Researcher: The target is the archaeal UPF0173 metal-dependent hydrolase MBMB1_1238: MKIQWLGHSAFYISTDNQNLVIDPFMRENPSCPIDPEDLEVDVICVTHGHKDHFGDTIELAQKNKALVVCNHEHSLYLTQLGIETMGMNMGGTITIGDAKITMVNSIHSPDMDFLDTPCSGGSSCGFILQLDNGRKIYHAGDTGIFGDMKTVIKDIYQPDIALLPIGDRYTMGIHEASIAAQWLEPEVVIPMHYNTFPPIEQDAQQFKELVEKSTDTKVAVLKPGETYQE

The starting design is an 84-residue minibinder: HASNRRILEGADWGEAVFDGKDVSPEARRRFAALARSFIRDPAFSDKQKAHIRKILEQSRLGEDQHFRFAVRMLEKVLRKKAAE

Co-folded model of the target and the binder:
């Protein structure tokens, strides 16, 4: 199982049998070193409809005939374009090949701004991916810190790896994300959603030091394009 | 070789189903029979057979999208096998 950070909140997760991408913001992502033309994708997960997350979902879905896992409202829109979708909502779980995919809550503004005229896109979300090796990956999406990270995500789903935003301003900053890591107690945290644009510049080494001083959690500070391999 | 011919025939069968044109109960029965034949075929490794069993389970989840996803995944397995 490989977890490749494509920059921002975009992650390419590969097993022997399938390739999944989450929040594939690539072409317009100044941090992304990979062209969407070069990805082979079976499943696309979308946390919400902001351009810096929804990204190249339509292009990738059409090129690969990929299945898009998203909230109900996004699934209705994408189905009108002839894209295969599995619409779901928070608290639900589906099985797609090597992954059980649970949609979980996040605290963020939800509108679809990837359209020329923004419209309602339902609620924003995060995902829990449980893979064939039994490992559970939490992608928090864009979020502030919220109590259900402790009482639902930790206590029910127990993720082994957490992908947490640290960019501040639009999401958790380093302080809130370090508390989220304390609540979640994962084996590994991979910080995301920072240094893509000037308003979200952060020192990920400061985040690493803060988390590792207060917990047994390891922080894997990746460069965009780098792979965390298990 | 007879194992290679069966694999190629499986890929040819899959073309019409891969377009999503045929999700009928008969197409699903044919898909299941094909997947089971590969699960029994000694040309496939135990790891490959385990993967095909998961693909078969996926095809039975009820919604047409699950079936079409399973068909695409079996096509990928057959293409990789034929390239060995």
């Amino acid at each position: 199982m490989k977890i490749q950070w494509l920059g921002h909140s975009a992650f390419y997760i590969s097993t022997d049998n399938q390739n999944l991408v989450i929040d594939p913001f690539m072409r317009e992502n100044p941090s992304c070193p990979i062209d969407p033309e070069d990805l082979e994708v079976d499943v696309i997960c979308v946390t919400h409809g902001h351009k810096d997350h929804f990204g190249d979902t339509i292009e990738l879905a059409q090129k690969n005939k990929a299945l898009v896992v998203c909230n109900h409202e996004h699934s209705l829109y994408l189905t009108q374009l002839g894209i295969e979708t599995m619409g779901m909502n928070m608290g639900g779980t589906i099985t797609i090949g090597d992954a059980k995919i649970t949609m979980v809550n996040s605290i963020h503004s939800p509108d679809m701004d990837f359209l020329d005229t923004p419209c309602s896109g339902g609620s924003s979300c995060g995902f829990i991916l449980q893979l064939d090796n039994g490992r559970k990956i939490y992608h928090a999406g864009d979020t502030g810190i919220f109590g259900d990270m402790k009482t639902v995500i930790k206590d029910i789903y127990q993720p082994d790896i957490a992908l947490l935003p640290i960019g501040d301003r639009y999401t958790m900053g380093i302080h809130e994300a370090s508390i989220a890591a304390q609540w979640l107690e994962p084996e590994v945290v991979i910080p995301m959603h920072y240094n893509t644009f000037p308003p979200i510049e952060q020192d990920a080494q400061q985040f690493k030091e803060l988390v590792e001083k207060s917990t047994d959690t390891k922080v894997a500070v990746l460069k965009p394009g780098e792979t965390y391999q298990e | 070789h007879a194992s290679n011919r069966r694999i190629l025939e499986g890929a040819d069968w899959g073309e019409a189903v891969f377009d999503g044109k045929d999700v009928s109960p008969e197409a699903r029965r044919r898909f299941a029979a094909l997947a089971r034949s590969f699960i029994r075929d000694p040309a496939f490794s135990d790891k490959q057979k385990a993967h095909i069993r998961k693909i078969l389970e996926q095809s039975r989840l009820g919604e047409d999208q699950h079936f079409r996803f399973a068909v695409r995944m079996l096509e990928k397995v057959l293409r990789k096998k034929a390239a060995e």

Where do they meet?

Modeller: On a patch of target strands and loops, where hydrophobic Val43, Leu67, Met86 and Ile96 lie alongside charged Asp42, Lys65 and Glu84. The binder covers it with helix 4, while helix 3 reaches neighbouring loops. All structures and binding outcomes here are computer predictions, not measurements.

Researcher: What does Gly10→Ala + Gln58→Glu do to the binder?

Modeller: It gives a large predicted gain and becomes the template, the design that further mutations build on. Ala10 makes no lasting target contact but may stabilize helix 1, whose Glu15 now pairs with target Lys65 while Phe18 rests against target Lys65 and Glu84. In helix 3, Glu58 keeps a hydrogen bond to the target backbone at Gly97 and loses one at Thr95. Neither mutation can be credited alone.

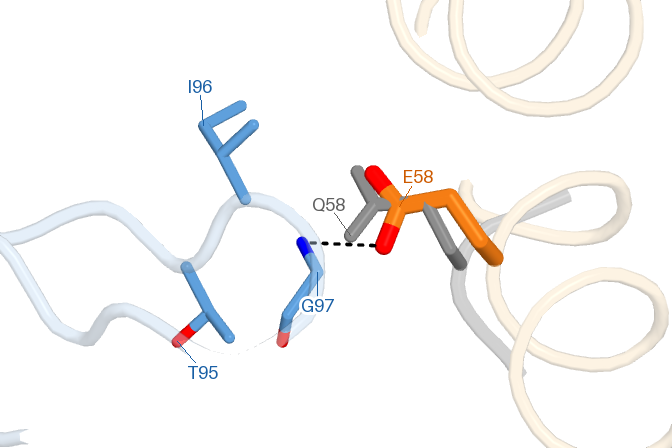
Gln58→Glu beside target Thr95, Ile96 and Gly97, with the old side chain gray, the new one orange and target residues blue. Only one of the repeated predictions is pictured each time, with dashes for its possible hydrogen bonds; the discussion ignores those that don't recur across predictions.

Researcher: And Glu58→Ile + His66→Phe?

Modeller: The modelled interaction gets weaker. Isoleucine's side chain cannot hydrogen-bond to target Gly97, and binder Gln65 loses its bond to the backbone of target Thr85. Phe66, in helix 4, touches target Ile96 as well as Met86, apparently without compensating.

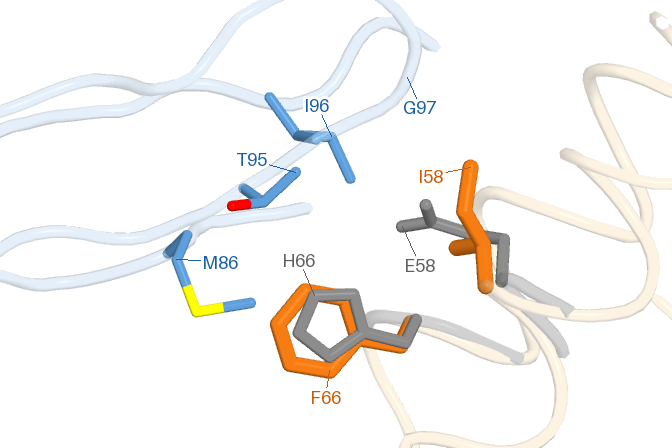
His66→Phe and Glu58→Ile near target Met86, Ile96 and Gly97.

Researcher: What about Glu63→Arg + Phe69→Met?

Modeller: A large predicted loss. Loop position 63 only grazes target Met86 either way. Phe69, in helix 4, spans target Asp42, Val43, Leu67 and Ile96, whereas methionine retains only Leu67, suggesting that this surface suits a broad ring.

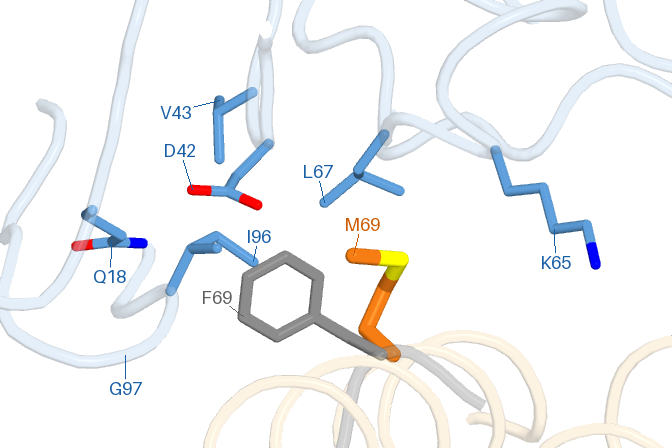
Phe69→Met among target Asp42, Val43, Leu67 and Ile96.

Researcher: Phe69→Ser + Lys76→Thr?

Modeller: That is expected to reduce affinity sharply. It removes both the ring and helix 4's salt bridge from Lys76 to target Asp42. The variant cannot be placed reliably, so its contacts are unknown.

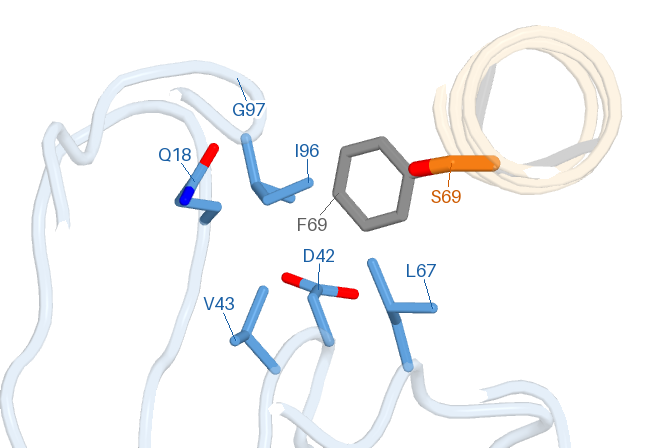
Phe69→Ser, laid onto the template's pose, near target Val43, Leu67 and Ile96.

Researcher: How does Gln65→Asn + Met73→Ile fare, both in helix 4?

Modeller: Predicted binding is about the same, so the template stays. Asn65 keeps glutamine's contacts with target Thr85 and Met86, and Ile73 lies against target Asp42 as methionine does. Similar chemistry seems to suffice.

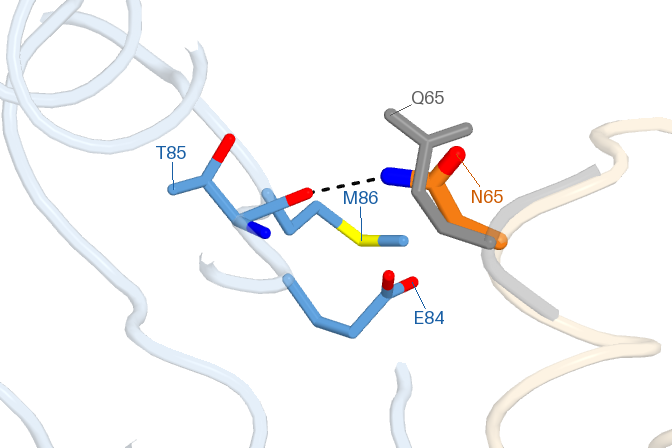
Gln65→Asn beside target Glu84, Thr85 and Met86.

Researcher: And Phe18→Gln + Arg72→Ala?

Modeller: The modelled interaction gets much weaker. Gln18 still meets target Lys65 but no longer Glu84. In helix 4, Ala72 gives up arginine's hydrogen bond to the backbone of target Asn64 and most of its contact with target Lys65, which also loses its salt bridge to binder Glu15.

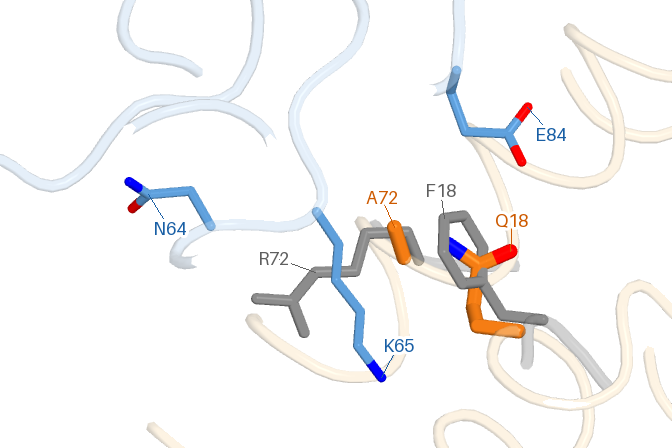
Arg72→Ala and Phe18→Gln around target Asn64, Lys65 and Glu84.

Researcher: What happens with Gln65→Met + Met73→Tyr?

Modeller: The predicted loss is large, and no dependable bound structure emerges. Methionine lacks the amide that bonds to target Thr85, and tyrosine may be too bulky beside target Asp42, but both explanations are conjecture.

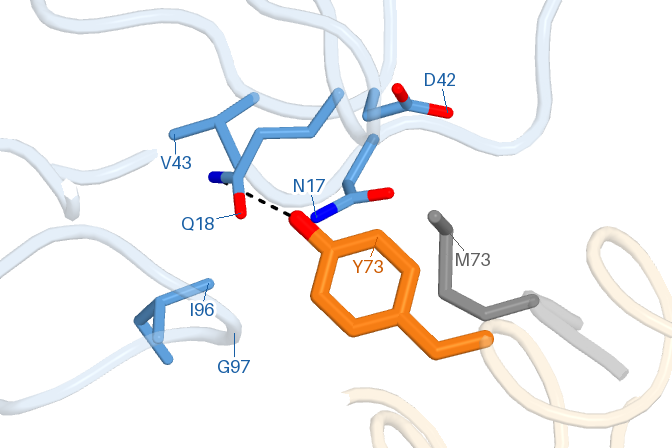
Met73→Tyr near target Asn17, Gln18, Asp42 and Val43.

Researcher: Arg68→Asn + Phe69→Met?

Modeller: This pair is expected to reduce affinity greatly. In helix 4, Asn68 replaces a salt bridge to target Glu84 with a hydrogen bond. Met69 keeps only target Asp42, abandoning the ring's hydrophobic partners.

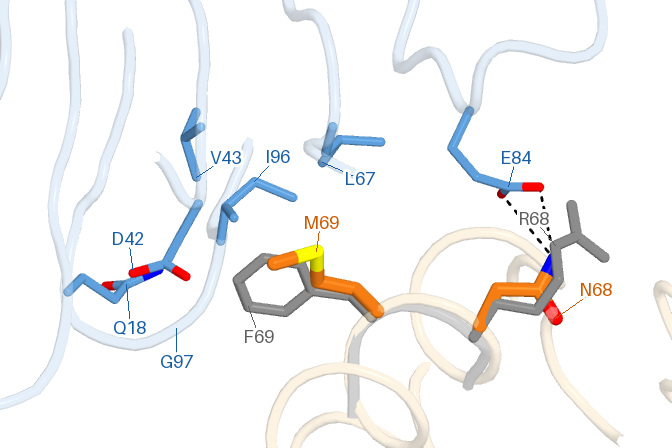
Phe69→Met and Arg68→Asn with target Asp42, Val43, Leu67, Glu84 and Ile96.

Researcher: What about Met73→Asn + Lys76→His?

Modeller: Another large predicted loss. Asn73 loses methionine's contact with target Asp42, and His76, shorter than lysine and mostly uncharged, forms no salt bridge there. Binder Arg72 shifts toward that aspartate, apparently to little benefit.

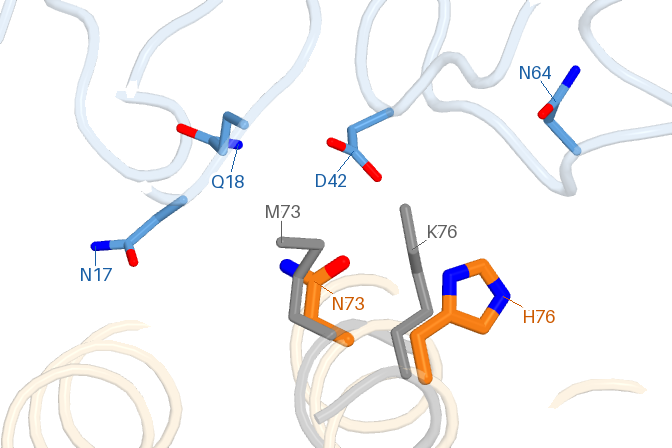
Lys76→His and Met73→Asn near target Asp42 and Asn64.

Researcher: And Arg68→Met + Arg72→Asn?

Modeller: Expected affinity hardly changes, and the template stands. Met68 still leans on target Glu84 without the salt bridge. Asn72 preserves the hydrogen bond to the target backbone at Asn64 and adds one at Lys65. Neither positive charge appears essential, though new backbone bonds from binder Lys21 and Lys76 may compensate.

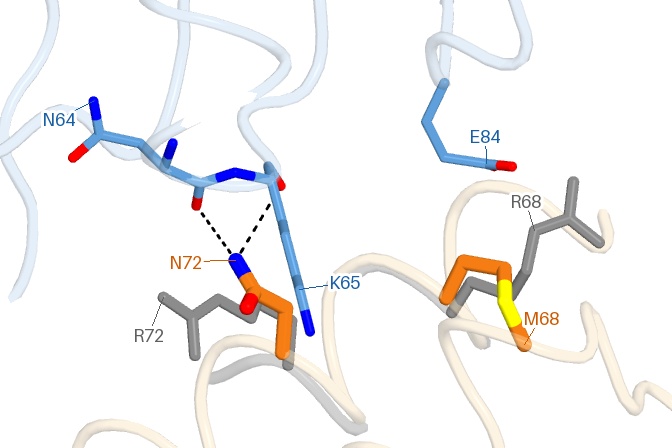
Arg72→Asn and Arg68→Met beside target Asn64, Lys65 and Glu84.

Researcher: How about His66→Gln + Phe69→Leu?

Modeller: The modelled interaction becomes far weaker. Gln66 keeps target Met86 and adds a backbone bond at Thr95, but Leu69 reaches only target Leu67 and Ile96, missing Asp42 and Val43. Hydrophobicity alone is probably not enough at 69.

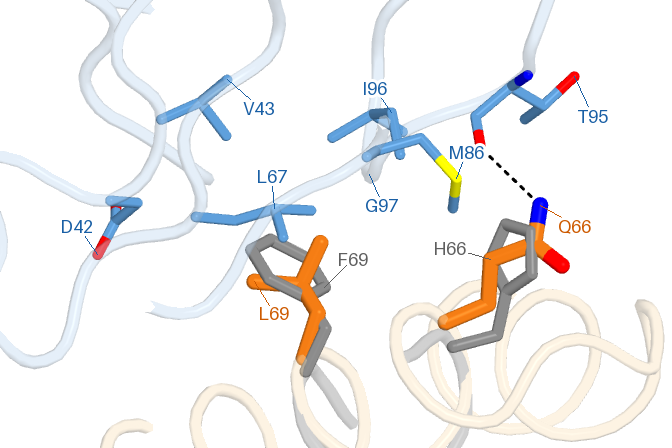
Phe69→Leu and His66→Gln with target Leu67, Met86, Thr95 and Ile96.

Researcher: Phe69→Leu + Arg72→Lys?

Modeller: A steep predicted loss. Here leucine merely brushes the ring's site. Lys72 keeps the charge and the contact with target Lys65, but not the bond to target Asn64. Binder Glu15 and Lys21 also lose their salt bridges.

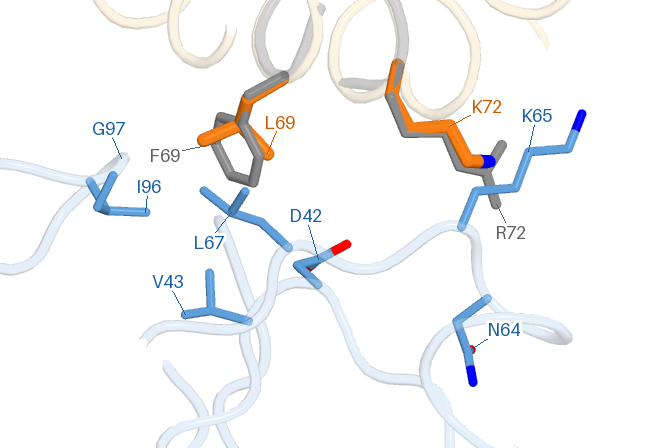
Phe69→Leu and Arg72→Lys near target Asp42, Asn64, Lys65 and Leu67.

Researcher: What does Lys54→Asp + Arg68→Lys do?

Modeller: Predicted binding stays roughly level, so neither mutation is kept. Lys68 preserves the salt bridge to target Glu84. Asp54, in helix 3, loses those to target Asp98 and Asp132, which therefore look dispensable.

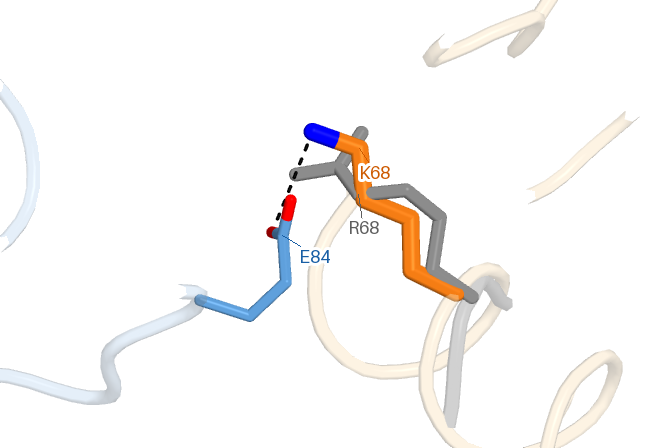
Arg68→Lys beside target Glu84.

Researcher: And Phe18→Arg + Lys54→Asn?

Modeller: That is expected to reduce affinity substantially. Arg18 puts a positive charge near target Lys65, where the ring lay, and the salt bridges from binder Glu15 and Lys21 disappear. Asn54 loses contact too, but since Asp54 does so harmlessly, position 18 is the likelier cause.

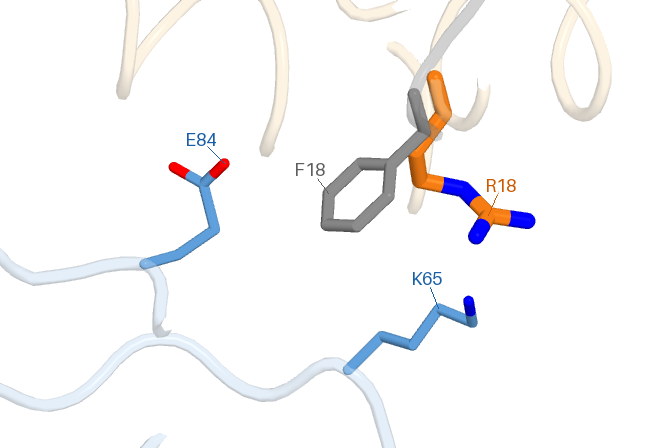
Phe18→Arg beside target Lys65 and Glu84.

Researcher: His51→Asn + Glu58→Asp, both in helix 3?

Modeller: There is no clear predicted change, and the template remains. Asn51 sits against target Asn17 as histidine does. The shorter Asp58 loses the bond to target Gly97, although binder Lys54 now bonds to that backbone, perhaps offsetting it.

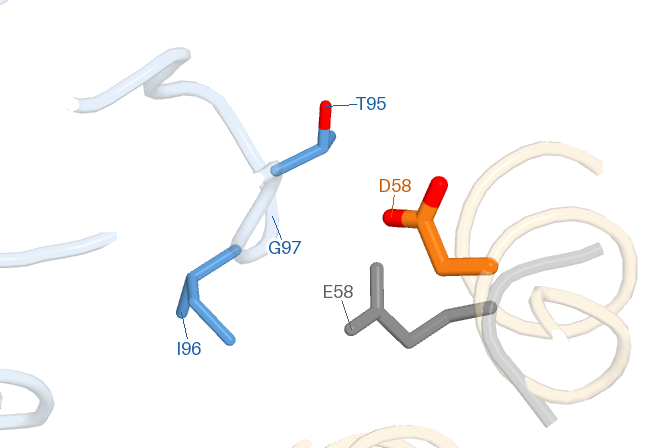
Glu58→Asp near target Thr95, Ile96 and Gly97.

Researcher: What about His51→Met + Arg72→Leu?

Modeller: The modelled interaction weakens. Met51 keeps the contact with target Asn17. Leu72 still lies along target Lys65, but its nonpolar side chain cannot bond to target Asn64, and binder Glu15 loses its salt bridge.

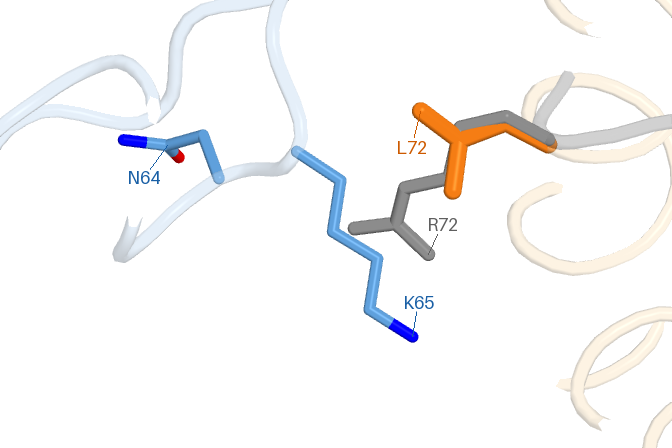
Arg72→Leu beside target Asn64 and Lys65.

Researcher: And Lys21→Arg + Leu61→Lys?

Modeller: This variant is expected to enhance affinity and becomes the template. Both positions are in loops. Arg21 keeps the salt bridge to target Glu84 and adds a hydrogen bond to the backbone of target Gly82. Lys61 bonds to the backbone of target Thr95, whereas leucine has no stable partner. Either new bond could contribute, despite binder Arg72 now bringing its charge near target Lys65.

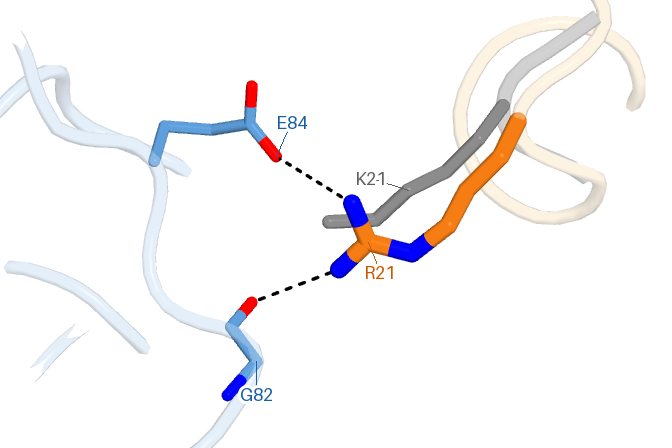
Lys21→Arg beside target Gly82 and Glu84.

Researcher: How does Glu63→Met + Arg72→His compare with that template?

Modeller: It brings a large predicted loss. Met63 gains closer contact with target Met86, but binder Gln65 loses its own. His72 bonds to target Asp42 and leaves Asn64 and Lys65, again suggesting that those contacts matter.

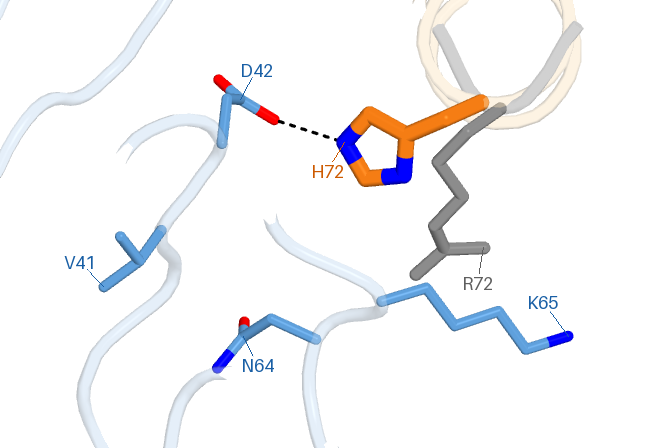
Arg72→His among target Val41, Asp42, Asn64 and Lys65.

Researcher: Which design comes out best overall?

Modeller: The one carrying Gly10→Ala + Lys21→Arg + Gln58→Glu + Leu61→Lys, a large predicted gain over the start, with a confidently modelled interface: HASNRRILEAADWGEAVFDGRDVSPEARRRFAALARSFIRDPAFSDKQKAHIRKILEESRKGEDQHFRFAVRMLEKVLRKKAAE

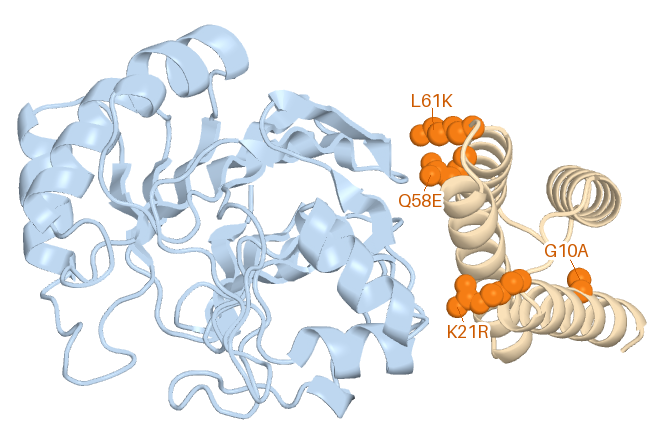
The whole final complex, with the target pale blue, the binder pale orange and side chains that differ from the start as orange spheres.

Researcher: What does this target want from a binder?

Modeller: Since the mutations come in pairs, each position's role is inferred. The predictions favor phenylalanine at binder position 69, covering target Val43, Leu67 and Ile96, and at 18, against target Lys65 and Glu84. Binder position 72 does best with arginine or asparagine, which bond to the backbone of target Asn64. Beside target Asp42, they favor methionine or isoleucine at 73 with lysine at 76, and near target Thr85, an amide at 65.

They also favor binder Ala10 with Glu58, and Arg21 with Lys61, long hydrogen-bond donors that reach the target backbone from loops. Binder positions 51, 54 and 68 look more forgiving. The changes to avoid are replacing the ring at 69, putting a polar or positive side chain at 18, losing the backbone bond from 72, and giving up the contacts of 73 and 76 with target Asp42.